# A nanobody against a bacterial peptidylprolyl isomerase

The target was a peptidylprolyl isomerase from a Pseudobdellovibrionaceae bacterium, possibly a single domain of the full protein. Enzymes of this class interconvert cis and trans peptide bonds before proline.

Target sequence: MNQPFKVFHILVKHEYEAQDVIKKIHEGMSFTQAAIKFSTCSSARDGGALGSYKPGRFVETFDEAVTVMPMDTISPPIRTQFGFHIILKK

Starting nanobody (VHH): QVQLQESGGGLVQPGGSLRLSCAASGDTLLLLGYGWYRQSPGKQRELVATISNHGSTKHVYSVKGRFTISRENAKNAWYLQMNSLKPEDTGVYYCHAESLLAVSSWGQGTQVTVSS

Predicted complex (target, then binder):
Amino acid sequence: MNQPFKVFHILVKHEYEAQDVIKKIHEGMSFTQAAIKFSTCSSARDGGALGSYKPGRFVETFDEAVTVMPMDTISPPIRTQFGFHIILKK
Amino acid sequence: QVQLQESGGGLVQPGGSLRLSCAASGDTLLLLGYGWYRQSPGKQRELVATISNHGSTKHVYSVKGRFTISRENAKNAWYLQMNSLKPEDTGVYYCHAESLLAVSSWGQGTQVTVSS
Repeated sequence: MNQPFKVFHILVKHEYEAQDVIKKIHEGMSFTQAAIKFSTCSSARDGGALGSYKPGRFVETFDEAVTVMPMDTISPPIRTQFGFHIILKK
Repeated sequence: QVQLQESGGGLVQPGGSLRLSCAASGDTLLLLGYGWYRQSPGKQRELVATISNHGSTKHVYSVKGRFTISRENAKNAWYLQMNSLKPEDTGVYYCHAESLLAVSSWGQGTQVTVSS
């Protein structure tokens, strides 16, 4: 974990919505476009940007997903108390 | 860091209404949950109402039908409309915000007094 990286996400209410968004990204929609169009988080305006990763910054469930995923990939739907997240690590 | 500021408290007679406002500043793009809590004299701070970034609301039973939480997405602000106020509603009201950050944020509180 010595490389700095930035975290992005798309938040939707239901898992099926997250699966639909993942499908659209795999079909060619950019993560930024998907965040603007589908995310219910205010970060949607900035393409889902959450800033730089730092240990302890994010709630446990989200942090665990981010730390295990590869760079430049999107996560499967990750559930938190806020809904379902699709995470991008850059 | 997120800073929260309440407004709209005051003195009101039973049966009256007040509207509380919470304004957020700072890292507001990370906020995902929004709430109001209150602390009555001699009691612990308790939840009053919450609203999610998806628009889902919850109200504690004692205020259901009288209080309505709402949120303005574009303004980083949320509100508590308090109708049919009772002396039992007297207390300090705090806004609260939750986010993906490991810490949450509280306002400083605004006094609501319901008295004849």

The site on the target included strand residues His9, Leu11, Val12 and His85, helical residues Ser42, Ser43 and Phe62, and loops bearing Lys13, Thr40, Cys41, Leu50, Gly56 to Val59, and Phe82. Numbering ran sequentially along each chain and followed no antibody scheme.

All structures and outcomes here came from computation, and none was measured at the bench. Each trial changed the incumbent, the best design up to that point, and was compared with it.

## CDR1 and CDR2 near Phe82 and Thr40

Trial 1 made the changes G33V/N53Y. Binder Gly33 had only grazed target Phe82, while binder Asn53 had hydrogen bonded to target Thr40, including its backbone. The variant ranked worse than the starting design and could not be placed reliably on the target. Both changes added bulk, so crowding was plausible, but neither could be blamed individually.

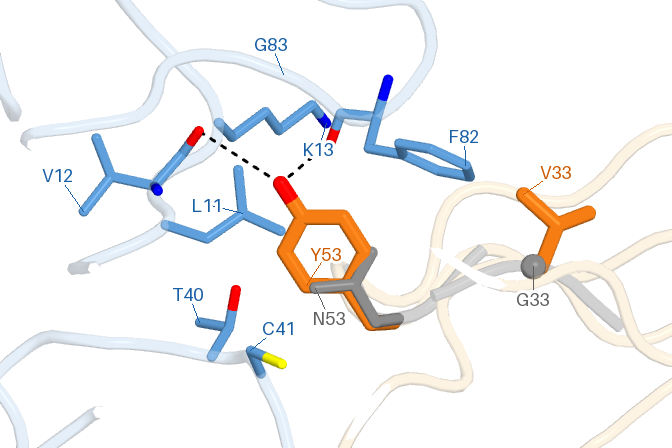
G33V/N53Y near target Thr40 and Phe82, with old side chains in gray, new ones in orange and target residues in blue. Here and below, any dashes link polar atoms that lie close in one sampled model; the discussion ignores those that don't recur across predictions.

## CDR3 along the Arg57 loop

Trial 2 introduced L100I/L101N. Binder Leu100 had nestled among target Leu50, Phe58, Phe62, Phe82 and His85, with a main-chain hydrogen bond to Val59. Binder Leu101 had rested on target Arg57. Predicted affinity fell, and the binding mode became uncertain. Isoleucine branches closer to the backbone than leucine, and asparagine offers less nonpolar surface, so either might have loosened the fit.

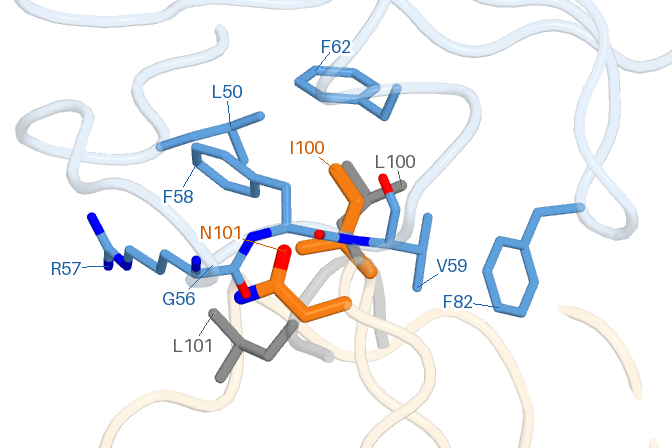
L100I/L101N laid onto the incumbent's pose, beside target Arg57, Phe58, Phe62 and Phe82.

In trial 3, L101E alone replaced the binder leucine lying against target Arg57. The design scored below the incumbent, with no dependable model of the complex. Glutamate can pair with arginine, but a nearby opposite charge was evidently not enough in this version of the loop.

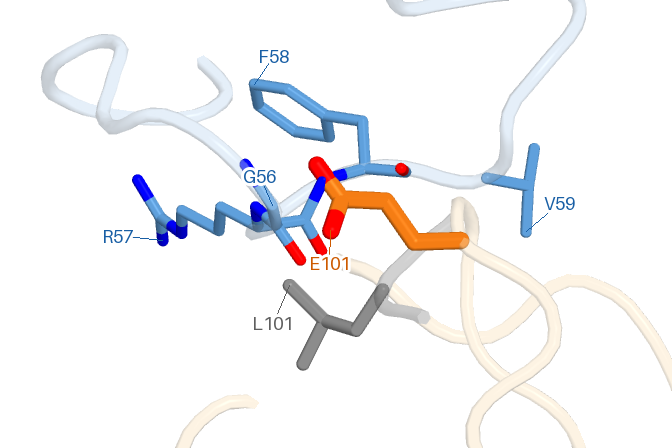
L101E superimposed on the incumbent's pose, near target Arg57 and Phe58.

## CDR1 against Leu11, Cys41 and Phe82

Trial 4 tested L32V, at a binder leucine that had touched target Leu11, Cys41 and Phe82. The change was predicted to diminish binding, and no clear docking emerged. Valine is one carbon shorter and may have failed to span this nonpolar patch.

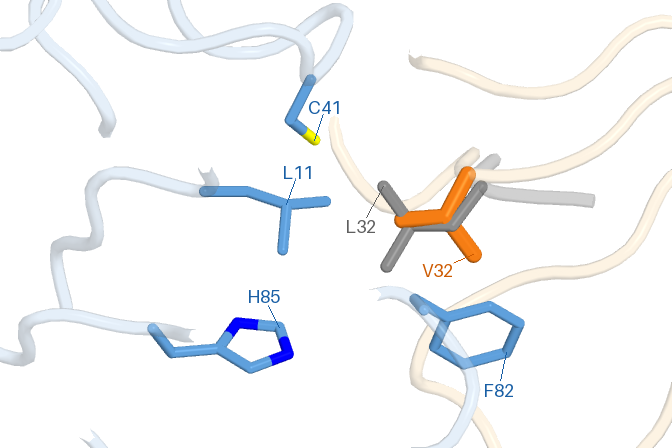
L32V with target Leu11, Cys41, Phe82 and His85.

Trial 5 tried L32M at the same leucine. It ranked about level with the incumbent and was not adopted. Met32 kept target Cys41 and Phe82 and exchanged Leu11 for His9, while binder Leu29 lost its main-chain hydrogen bond to target Ser43. A flexible nonpolar chain of roughly leucine's size appeared to be an adequate substitute.

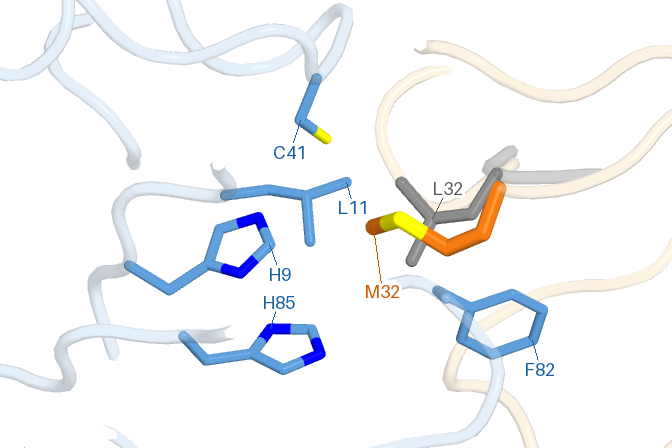
L32M among target His9, Leu11, Cys41 and Phe82.

## CDR3 at the aromatic pocket

Trial 6 combined L100D/L101K, replacing the binder leucines in the target's phenylalanine-rich pocket and on its Arg57. The pair ranked worse and left the nanobody's position unresolved. Burying aspartate among aromatic rings is usually costly, and lysine could have been repelled by Arg57, although the trial did not separate these effects.

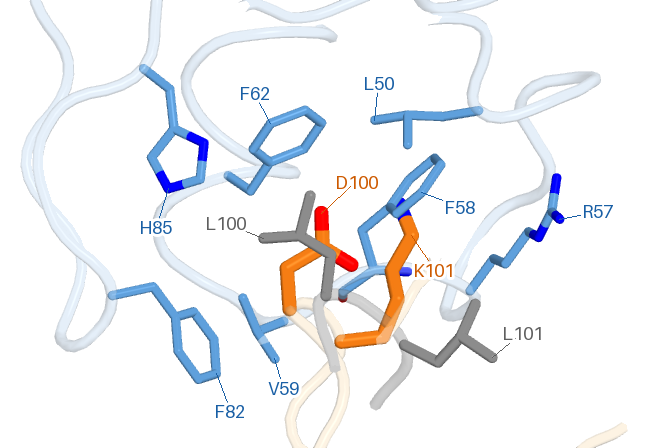
L100D/L101K overlaid on the incumbent's pose, with target Arg57, Phe58, Phe62 and Phe82.

## CDR2 between Lys13 and Thr40

Trial 7 made the change H54E. Binder His54 had lain against target Leu11, Val12, Lys13 and Thr40, and had hydrogen bonded to Thr40 and the Phe82 backbone. Predicted affinity was essentially unchanged, so histidine stayed. Glu54 retained only the packing and hydrogen bond with Thr40, and binder Ser56 lost its bond to target Lys13. The contacts did not explain why these losses cost so little.

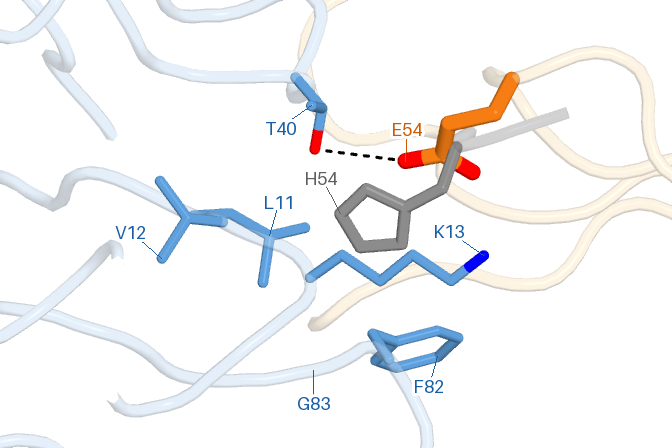
H54E near target Val12, Lys13, Thr40 and Phe82.

## CDR3 and CDR1 around Phe58 and Leu50

Trial 8 introduced A102R, where the binder's alanine had made just a main-chain hydrogen bond to target Arg57. The variant scored above the starting design and became the incumbent. Arg102 kept that bond, lay along target Gly56 and Phe58, and hydrogen bonded to their backbones. Its long chain and hydrogen-bond donors probably suited the loop's exposed carbonyls. That apparently outweighed losses elsewhere: binder Leu29 gave up its bond to target Ser43, and binder Leu100 its contact with target His85.

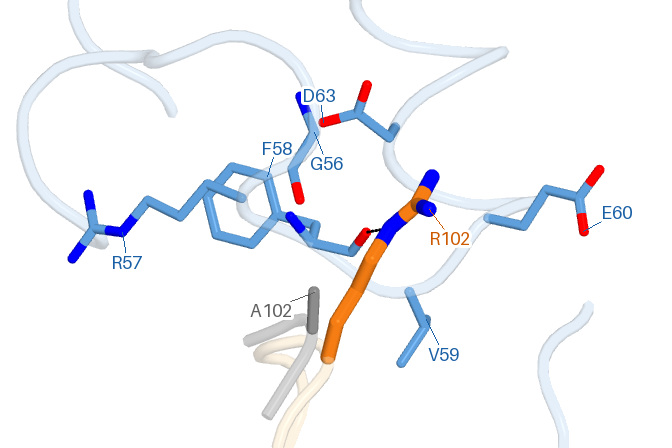
A102R alongside target Gly56, Arg57, Phe58 and Val59.

Trial 9 paired L30V/L100Y. Binder Leu30 had leaned on target Leu50, and binder Leu100 had filled the pocket formed by Leu50, Phe58, Phe62 and Phe82. Predicted affinity fell sharply, and no trustworthy arrangement was found. Tyrosine may have overfilled the pocket, or valine may have fallen short of Leu50.

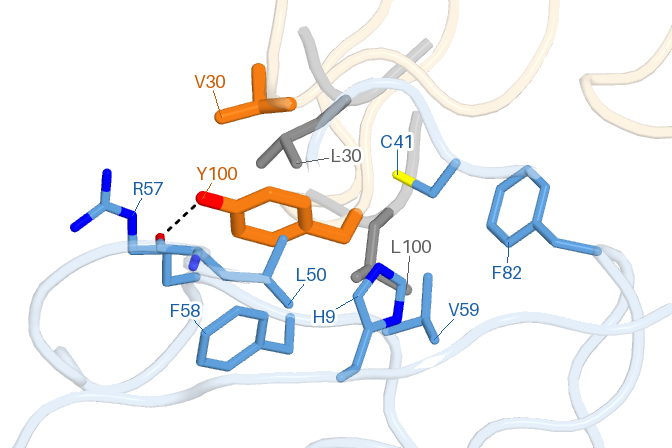
L30V/L100Y with target Leu50, Phe58, Val59 and Phe82.

In trial 10, S99I replaced a binder serine that had only brushed target Val59 and Phe82. The design ranked far worse and lacked a well-defined binding mode. Light contact did not necessarily mean spare room: a bulky, branched residue may have distorted the loop right next to Leu100.

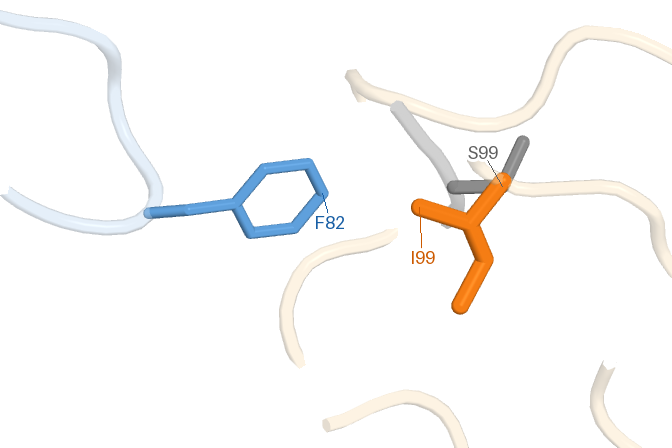
S99I near target Phe82.

Trial 11 returned to L101E, now with Arg102 beside it. In this incumbent, binder Leu101 had touched target Arg57 and Phe58. The change was predicted to boost binding and was carried forward. Glu101 kept those contacts and formed a salt bridge with Arg57. Binder Arg102 gained packing on target Val59 but lost its main-chain bond to Arg57. Only A102R distinguished this background from that of trial 3, so the arginine may have held the loop where glutamate could pair productively, or offset its charge.

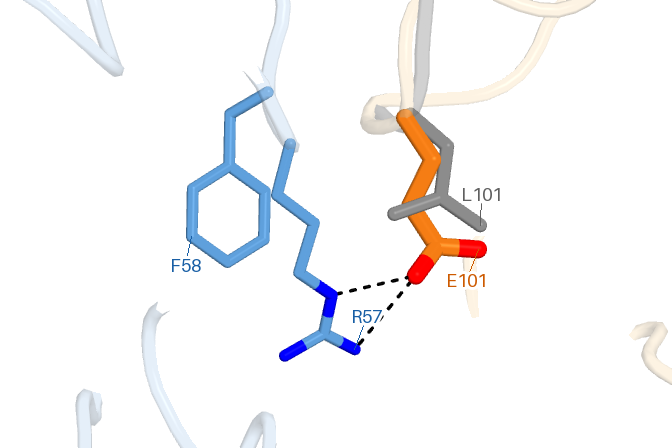
L101E next to target Arg57 and Phe58.

## CDR1 at Leu50 and Phe82

Trial 12 tested L30I, at the binder leucine resting on target Leu50. It scored below the incumbent. Ile30 made only glancing contact with target Ser42 and Leu50, and a new backbone hydrogen bond from binder Leu29 to Ser42 did not compensate. Because the two side chains are isomers, shape was the likely cause, with earlier branching reducing the packing on Leu50.

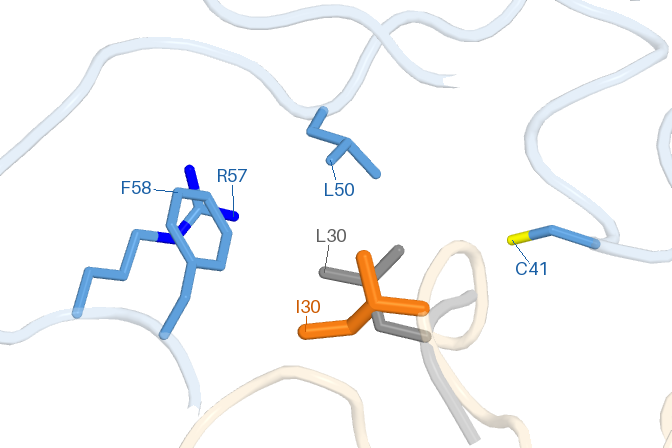
L30I near target Cys41, Leu50 and Phe58.

Trial 13 made the change G33I, at the binder glycine on the fringe of target Phe82. Predicted affinity dropped steeply. Ile33 did pack against Phe82, but binder Glu98 lost its own contact with that ring. The added bulk may have displaced a neighbour or strained a backbone suited to glycine, which would also fit the G33V variant of trial 1.

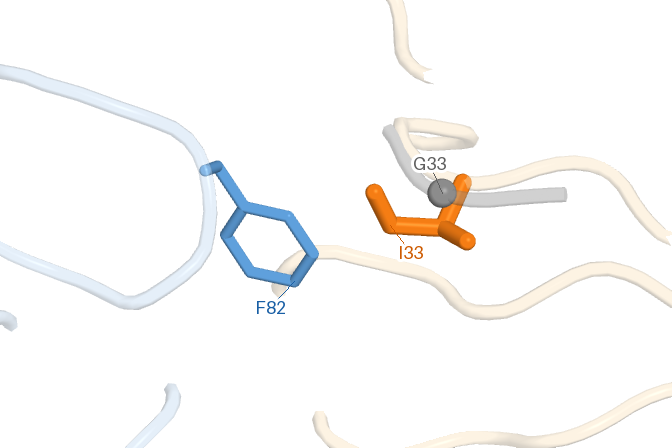
G33I beside target Phe82.

Trial 14 introduced L32Y, where the binder's leucine still met target Leu11, Cys41 and Phe82. The variant ranked far worse, and its placement on the target was unreliable. Taken with valine and methionine, this suggested a narrow size range, with a rigid, hydroxyl-bearing ring too large for the space.

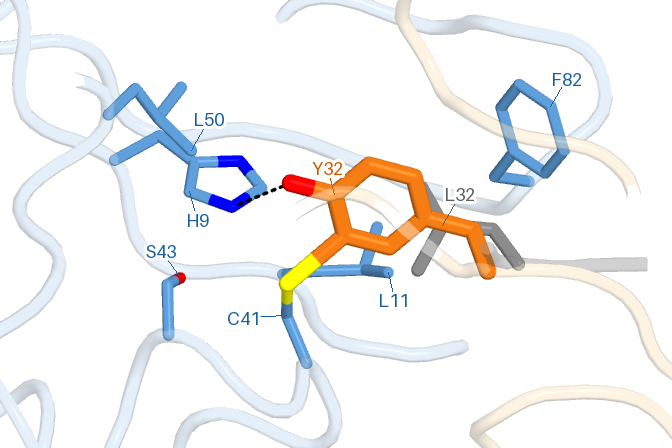
L32Y among target His9, Leu11, Cys41 and Phe82.

## CDR3 along Gly56 to Val59

In trial 15, R102S replaced the binder arginine that had packed on target Gly56, Phe58 and Val59 and bonded to the Gly56 and Phe58 backbones. The change was predicted to diminish binding greatly, and no convincing complex resulted. Serine was probably too short to replace those interactions. As in trial 3, Glu101 fared poorly with a small residue at 102.

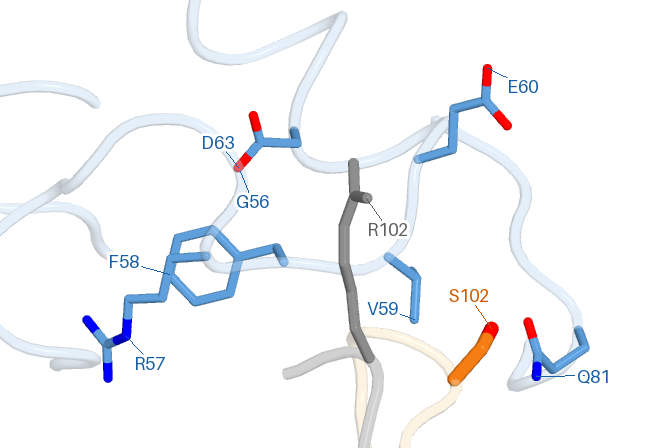
R102S laid onto the incumbent's pose, near target Gly56, Arg57, Phe58 and Val59.

## CDR2 and CDR1 around Thr40 and Phe82

Trial 16 combined S52L/N53S. Binder Ser52 had made no consistent contact with the target, and binder Asn53 had hydrogen bonded to target Thr40. Predicted affinity rose, and both changes entered the incumbent. Leu52 packed on target Phe82, and Ser53 bonded to Thr40, including its backbone. Binder His54 lost its contact with target Val12 and its bond to Thr40. Extra nonpolar cover for Phe82 and a compact partner for Thr40 were both plausible benefits, but neither change was tested alone.

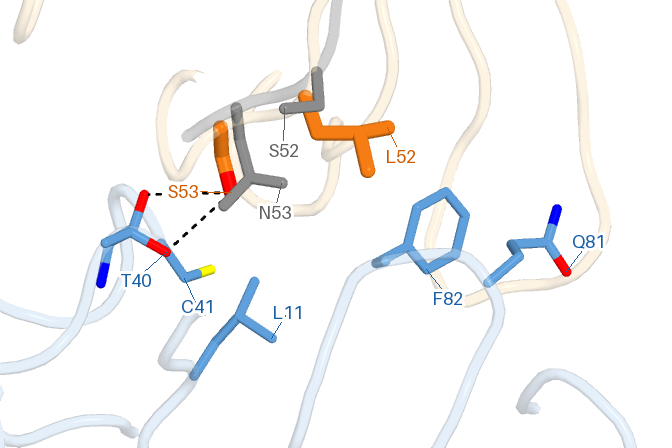
S52L/N53S with target Thr40, Cys41 and Phe82.

Trial 17 repeated L32Y on this new incumbent, in which binder Leu32 had the same target partners, Leu11, Cys41 and Phe82. It scored far below the incumbent, again without a credible docking. The altered CDR2 had apparently made no room for the ring.

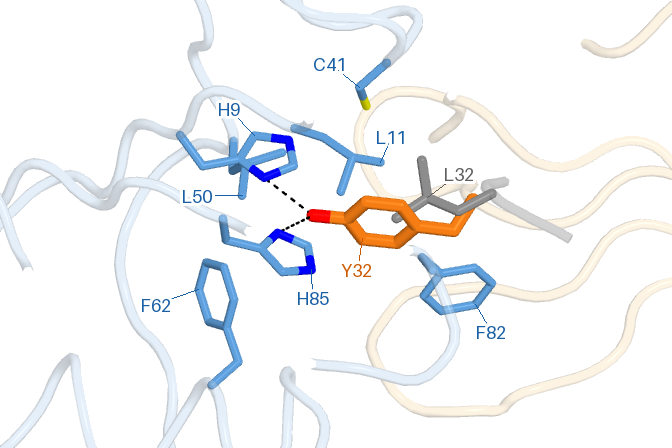
L32Y near target Leu11, Cys41, Phe82 and His85.

Trial 18 made the changes H54L/S56A. Binder His54 had touched target Lys13 and Thr40 and bonded to the Phe82 backbone, while binder Ser56 had bonded to Lys13. The design ranked far worse. Leu54 packed on target Val12, Lys13 and Thr40 without hydrogen bonding, Ala56 made no lasting contact, and binder Ser53 lost a bond to Thr40. Trial 7 had tolerated losing the bonds to Phe82 and Lys13, so the weakened bonding to Thr40, or the overall loss of polarity, was a likelier cause. The two changes could not be judged separately.

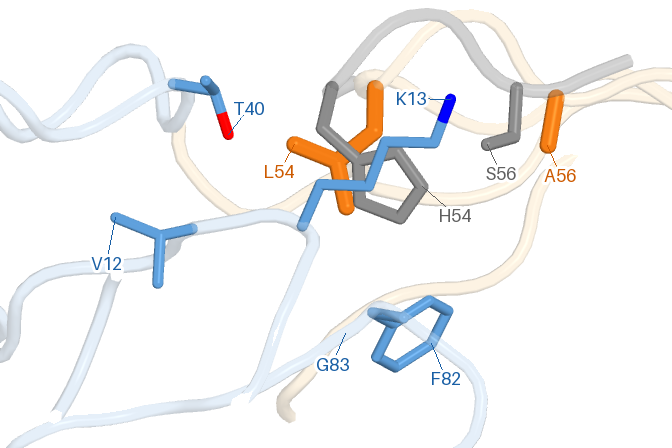
H54L/S56A near target Val12, Lys13, Thr40 and Phe82.

## The whole interface

The best design overall came from trial 16 and carried S52L/N53S/L101E/A102R. It ranked far better than the starting nanobody, and its interface was predicted with confidence.

Final sequence: QVQLQESGGGLVQPGGSLRLSCAASGDTLLLLGYGWYRQSPGKQRELVATILSHGSTKHVYSVKGRFTISRENAKNAWYLQMNSLKPEDTGVYYCHAESLERVSSWGQGTQVTVSS

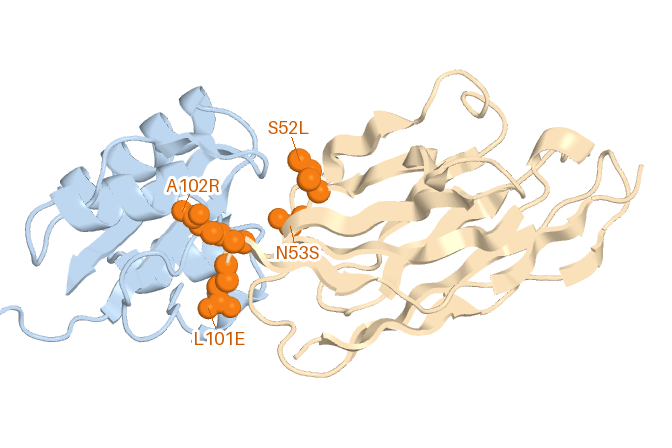
The final complex, with the target in pale blue, the binder in pale orange and the side chains of S52L/N53S/L101E/A102R as orange spheres.

The predictions favored a nonpolar core with polar contacts on either side. Target Phe82 was the hub, met by binder Leu32, Leu52, Glu98 and Leu100. Binder position 32 needed a medium-sized nonpolar chain, leucine or methionine, and position 30 preferred leucine against target Leu50. Leu100 occupied the pocket of target Phe58, Phe62 and Phe82. Every variant replacing it ranked worse, though each also carried a second change.

On one side, the models favored binder Arg102 along the backbone of the target's Phe58 loop, and Glu101 against target Arg57 only with that arginine present. On the other, they favored polar CDR2 residues facing target Thr40 and Lys13: Ser53 (adopted together with Leu52), His54 and Ser56, with glutamate at 54 tolerated in the starting design.

The computed results argued against bulky, branched residues at binder positions 33 and 99, isoleucine at 30, valine or tyrosine at 32, a short side chain at 102 beside Glu101, and making 54 and 56 nonpolar together.